# Side-chain replacements in a nanobody against a BetR domain-containing protein

The target was a BetR domain-containing protein from *Microbacterium*, possibly a single domain of it.

Target sequence: MDINSERRVAANVAALISTHPLTTVAQAADMREEDLNARLHGHASFTVNDLVRVGGFLRLPAAQFMEGLTA

Starting nanobody, numbered sequentially along the chain: QVQLVESGGGLVQAGGSLKVSCAASGRTSRILVMAWFRQAPGKEREFVSGIDVFGKTEYADSVKGRFTISRDNTKNTVSLQMDSLKPEDTAVYYCAALSVLLDSFSDESDYDYWGQGTQVTVSS

Structure prediction before any mutation:
């Protein structure tokens, strides 16, 4: 996945989790808050497992985070 | 696809207070950062303050302790409460918005959406 796609996924995740405390989302995704924050800012990449875990917390399919990636 | 409209500008005496607001409309669900910039006559536009959807804020040194930025994510509205106003705060105040997170809000070239500005005039 290229850097522009990774930034768009991160932006989609950020928008969907914005009403939740980051500590809660990080715990649900089995990571430290600083690791989640790095992914949200584009300094690290979300893995498929990360997206499945965040999606599970939100009760959304991981595909929802891919919005805007296809032409 | 996103429109920003500033309001609340006006004339105020030095030492007074004023609140400016920015309302976003259109495809607002993706807005992650909103910021205020200002431009005084004969000067370049400068950063004033910014806020993201997680509540992280940043202020220019010249306004710290006097200005407070706040955001209502449910209404996509950002406000700037300006206290202890000085004549040097006189400027057109611009709202800006962006759909990705930033480490620092102060670079105007990062922002995709801009309002038309609202005039703030501080008389001595």
């Amino acid at each position: 996945m290229d850097i522009n796609s990774e930034r768009r996924v991160a932006a989609n995740v950020a928008a969907l989790i914005s009403t939740h405390p980051l500590t809660t989302v990080a715990q649900a995704a089995d990571m430290r808050e600083e690791d989640l924050n790095a992914r949200l800012h584009g300094h690290a990449s979300f893995t498929v497992n990360d997206l499945v875990r965040v999606g599970g917390f939100l009760r959304l399919p991981a595909a929802q985070f891919m919005e805007g990636l296809t032409a | 696809q996103v429109q920003l409209v500033e309001s609340g500008g006006g004339l105020v005496q030095a030492g007074g207070s004023l609140k400016v607001s920015c309302a976003a409309s259109g495809r607002t669900s993706r807005i992650l950062v909103m910021a205020w910039f200002r431009q005084a006559p004969g000067k370049e536009r400068e950063f004033v303050s910014g806020i993201d959807v997680f509540g992280k804020t940043e202020y220019a040194d010249s306004v710290k302790g006097r200005f407070t930025i706040s955001r209502d994510n449910t209404k996509n509205t950002v406000s700037l409460q300006m206290d202890s106003l000085k004549p040097e705060d006189t400027a057109v105040y611009y709202c800006a918005a962006l759909s990705v997170l930033l480490d620092s809000f102060s670079d105007e070239s990062d922002y995709d959406y801009w309002g038309q500005g609202t005039q703030v005039t501080v008389s001595s």

All structures and outcomes described here were computed, and none reflects a measured affinity.

## The hydrophobic contacts

The first step, F54L + L101D, left the nanobody far less likely to bind, by the model. In the parent sequence (the best design so far), Phe54 of CDR2 lay against the target's Ala14, Ile17, Ser18, Leu22 and Leu40. Leu101 of CDR3 rested on target Ala14, Leu40 and His41, and its backbone hydrogen-bonded to Arg7. The variant could not be placed reliably. A smaller side chain at 54 and a charge at 101 might each have disrupted this largely nonpolar patch.

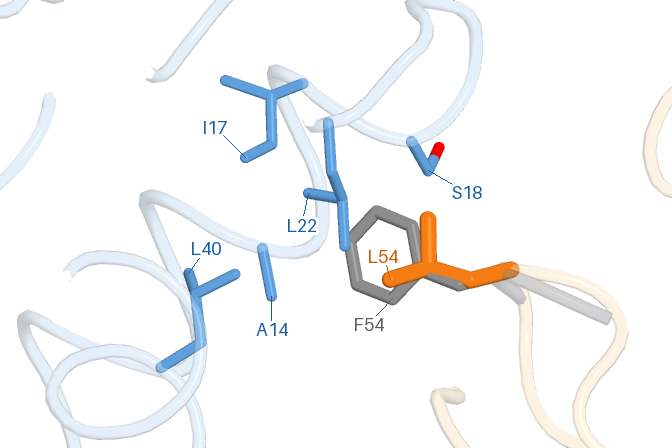
F54L near Ala14, Ile17, Ser18, Leu22 and Leu40, with the variant laid onto the earlier pose, the old side chain gray, the new one orange and target residues blue. In every panel, a dashed line is a polar contact in that particular model; only those that persist from model to model count as bonds in the text.

With F54M + L101V, the predicted likelihood of binding also fell sharply, and no dependable complex emerged. Both replacements were hydrophobic, which suggested that shape mattered as well: methionine lacks the flat ring of phenylalanine, and valine is shorter than leucine. Their effects could not be separated.

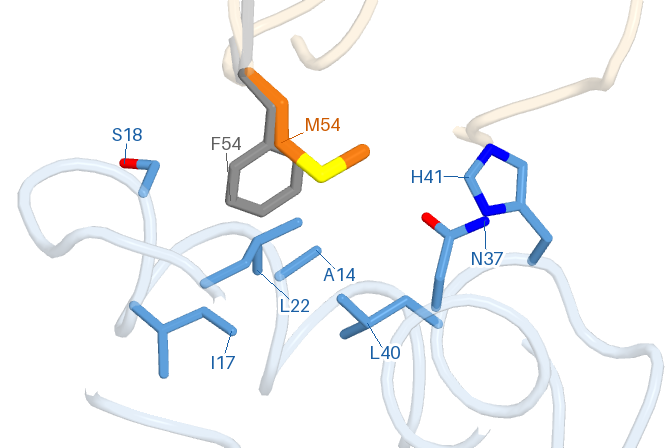
F54M, with the variant laid onto the earlier pose, beside target Ala14, Ile17, Ser18, Leu22 and Leu40.

L32H, in CDR1, made binding much less likely in the model. Leu32 had covered the target's Ala11, Ala14 and Ala15, whereas the histidine variant had no trustworthy placement. These helical alanines offer only methyl side chains, probably a poor match for a polar ring.

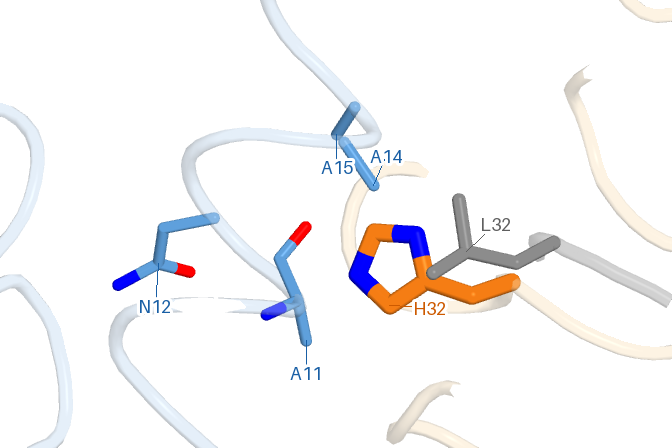
L32H beside target Ala11, Asn12, Ala14 and Ala15.

## CDR3 and the surface around Arg8, His41 and His43

The model judged S99D more likely to bind. Ser99 of CDR3 had only grazed target Ala11, but Asp99 formed a salt bridge with target Arg8. The new charge pair apparently outweighed the loss of the hydrogen bond between the Leu101 backbone and Arg7. This variant became the parent sequence.

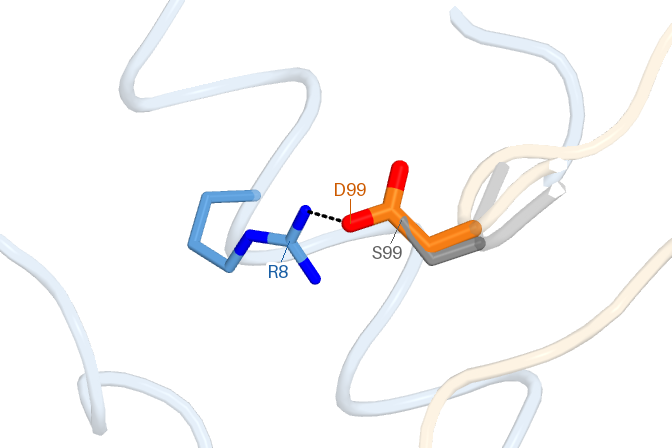
S99D and target Arg8.

L101M + L102N was about as likely to bind as the parent sequence, by the model, and was not retained. Met101 kept leucine's contacts with target Ala14, Leu40 and His41, plausibly because it is flexible, nonpolar and similar in volume. Position 102 only brushed target His41, whether it held leucine or asparagine.

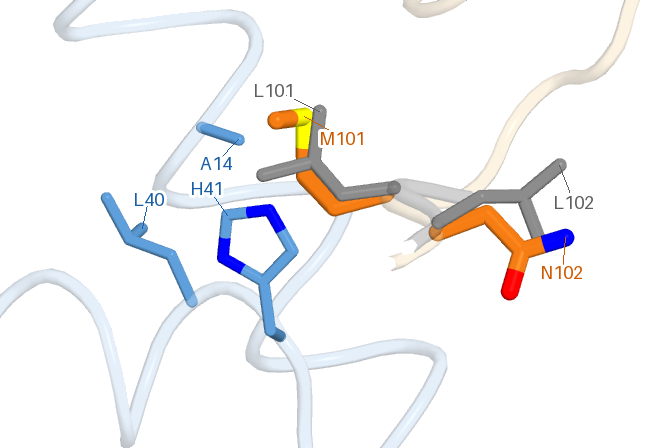
L101M + L102N beside target Ala14, Leu40 and His41.

After L101E, binding was predicted to be far less likely. The model found no convincing arrangement for the complex. Placing a carboxylate where leucine had met target Ala14, Leu40 and His41 would probably strip it of water with little compensation, a cost that aspartate may also have paid in the first step.

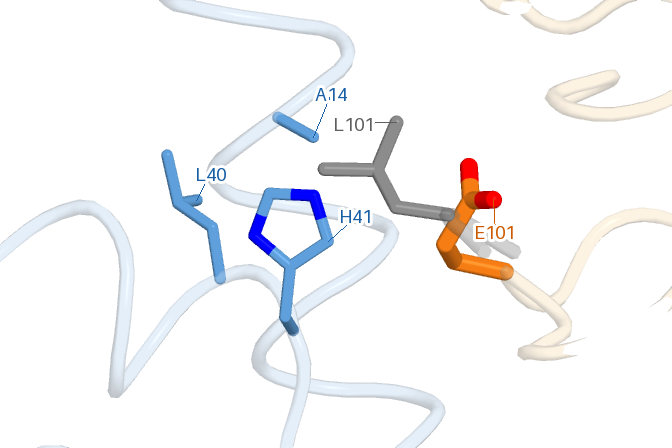
L101E beside target Ala14, Leu40 and His41.

D103N greatly lowered the modelled chance of binding. Asp103 of CDR3 had both hydrogen-bonded to and nestled against His43, in a target loop. Asn103 kept the hydrogen bond but lost the close packing. Since the two side chains are nearly the same size, the carboxylate itself seemed important, although the small change in contacts did not fully explain so large a drop.

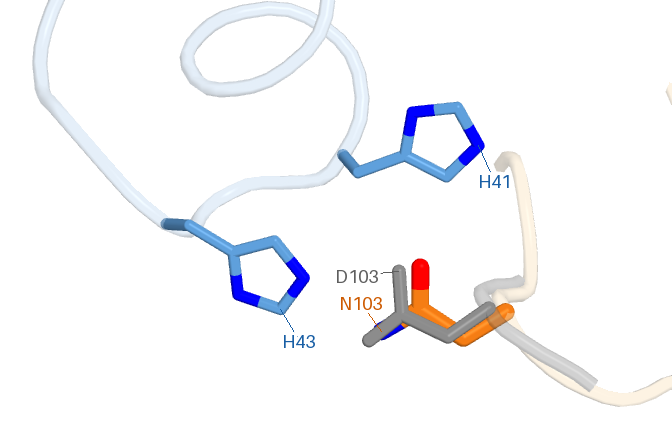
D103N beside target His41 and His43.

The pair L101V + D103E was likewise much less likely to bind, by the model, and its position on the target was uncertain. Valine shortened the side chain facing target Ala14, Leu40 and His41, while glutamate preserved the charge near His43 but extended it farther. Either change could have been responsible.

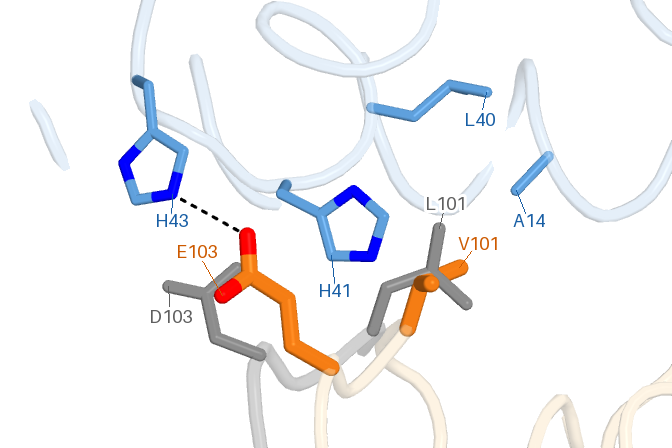
L101V + D103E beside target Ala14, Leu40, His41 and His43.

## The charged residues and the neighbouring helix face

R30N + D99L came out less likely to bind in the model. Arg30 of CDR1 had paired with target Glu67 and hydrogen-bonded to Asn12 in the starting design, but in the parent sequence it lay against the like-charged Arg8. Asn30 relieved that pairing without finding a steady partner. Leu99 gave up the Arg8 salt bridge and merely skimmed Ala11. The Leu101 backbone bond to Arg7 returned, evidently without making up the difference.

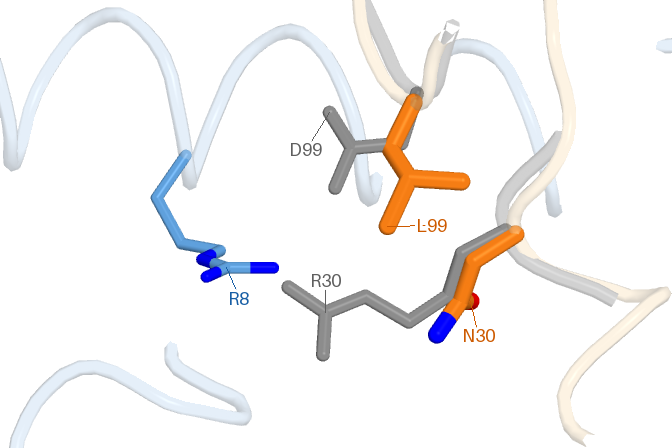
R30N + D99L and target Arg8.

For F54W + D99Q, the model again made binding less likely. Trp54 retained target Ala14, Ile17, Ser18 and Leu22 and added a hydrogen bond to the His20 backbone, but lost Leu40. Gln99 had no salt bridge and only slight contact with Ala11. Elsewhere, the nanobody's Arg30 regained its bond to Asn12, and Leu101 lost contact with Ala14. Because the acid at 99 was removed at the same time, the decline could not be assigned to tryptophan.

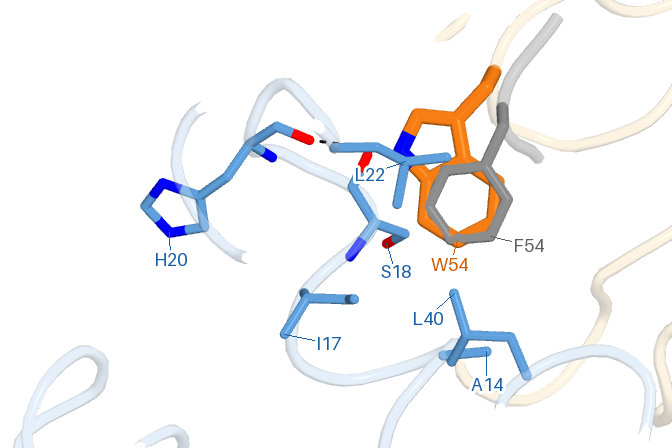
F54W among target Ala14, Ile17, Ser18, His20, Leu22 and Leu40.

R30K + E108P left the predicted likelihood of binding essentially unchanged. Lys30 exchanged arginine's contact with target Arg8 for a salt bridge with Glu67, while CDR3 position 108 made no lasting contact before or after. The apparently better charge pairing brought no net gain in this combination, and the parent sequence was kept.

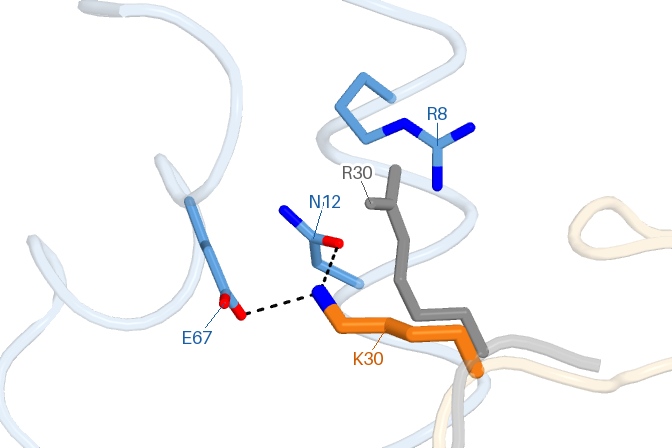
R30K with target Arg8, Asn12 and Glu67.

By the model, D99N alone was less likely to bind. Asn99 lost the salt bridge to target Arg8 and made only glancing contact with Ala11, as serine, leucine and glutamine had. This nearly size-matched comparison pointed to negative charge as the useful property at 99.

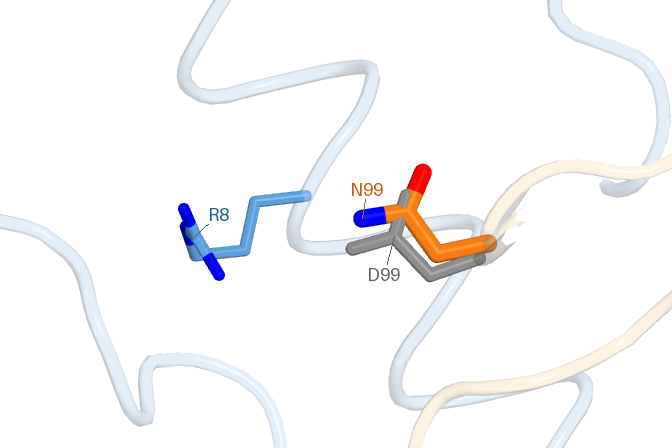
D99N and target Arg8.

D103T produced a steep fall in the predicted chance of binding. Threonine lost both the hydrogen bond and the packing with target His43, leaving only marginal contact with His41 and His43. As with asparagine, a neutral polar group seemed unable to substitute for the carboxylate.

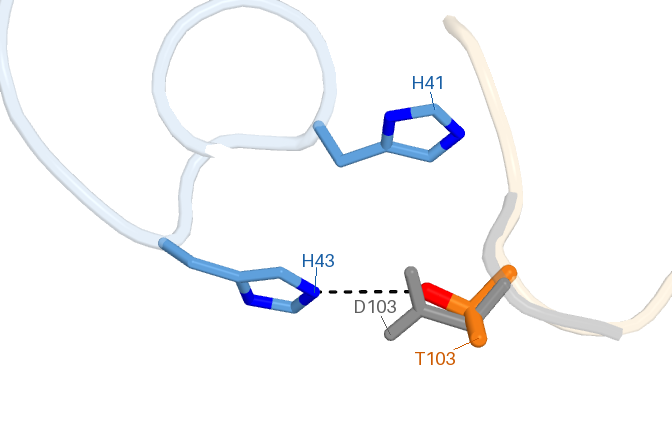
D103T beside target His41 and His43.

The model rated S29T + R30V far less likely to bind. In CDR1, the faint contact of position 29 moved from target Ala15 to Arg8, and Val30 settled on Ala11, whereas Arg30 had lain against Arg8. Meanwhile the nanobody's Leu32 lost Ala15 and its Leu101 lost Ala14. The adjacent β-branched residues may have shifted the loop and loosened the hydrophobic contacts, though neither was tested alone.

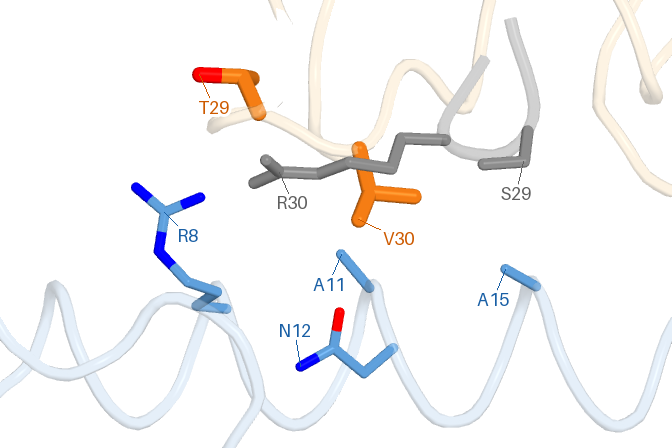
S29T + R30V beside target Arg8, Ala11, Asn12 and Ala15.

With L101F, binding became much less likely according to the model, which could not settle on a complex. The site formed by target Ala14, Leu40 and His41 had accepted leucine and methionine, so a rigid aromatic ring was probably too bulky for it.

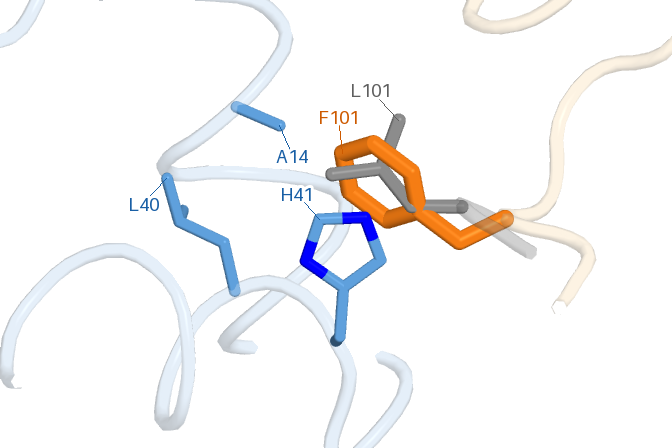
L101F beside target Ala14, Leu40 and His41.

R30K + V100Y was more likely to bind, by the model, and replaced the parent sequence. Lys30 again left target Arg8 for a salt bridge with Glu67. In CDR3, Val100 had scarcely reached target Arg7, Arg8 and Ala11, whereas Tyr100 lay against them all and hydrogen-bonded to Arg8. Tyrosine suits such a surface because its ring can stack with arginine and its hydroxyl can hydrogen-bond. The earlier neutral result with R30K + E108P suggested that tyrosine supplied much of the gain, but V100Y was never isolated.

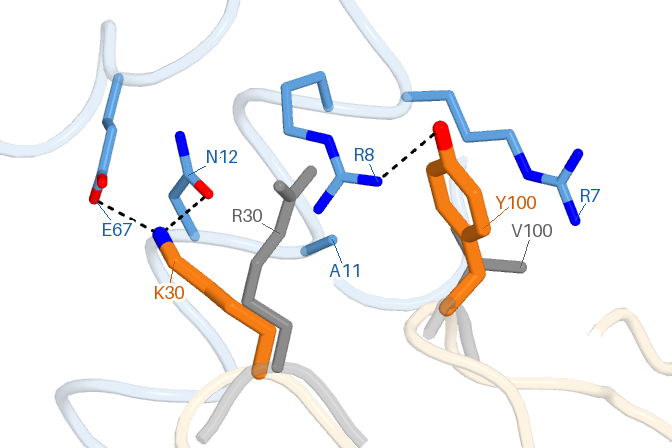
R30K + V100Y with target Arg7, Arg8, Ala11, Asn12 and Glu67.

## Requirements of the target surface

The best design overall carried R30K + S99D + V100Y. It was more likely to bind than the starting nanobody, by the model, and its interface was predicted with confidence.

Final sequence: QVQLVESGGGLVQAGGSLKVSCAASGRTSKILVMAWFRQAPGKEREFVSGIDVFGKTEYADSVKGRFTISRDNTKNTVSLQMDSLKPEDTAVYYCAALDYLLDSFSDESDYDYWGQGTQVTVSS

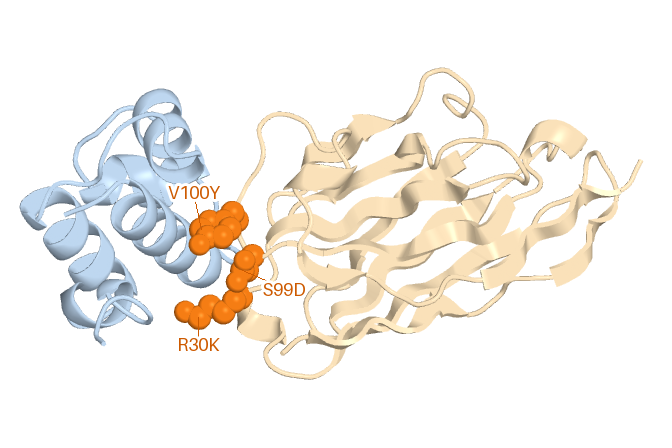
The final complex, with the target pale blue, the nanobody pale orange and the side chains that differ from the start as orange spheres.

The predictions favored closely fitted hydrophobic side chains around target Ala14: leucine at nanobody position 32, over the helical alanines, and leucine or methionine at 101, against Leu40 and His41. Phe54 covered the patch extending to Ile17 and Leu22, with Val53 beside it on Ser18, although replacements at 54 were only examined in pairs.

Around this core, the predictions favored aspartate at 99 for target Arg8 and aspartate at 103 for His43. They also favored tyrosine at 100, against Arg7 and Arg8, together with lysine at 30, facing Glu67. They argued against histidine at 32, an acid or an aromatic ring at 101, and neutral substitutes for either aspartate. Valine at 101 and the threonine–valine pair at 29 and 30 were also suspect, on evidence from combined replacements alone.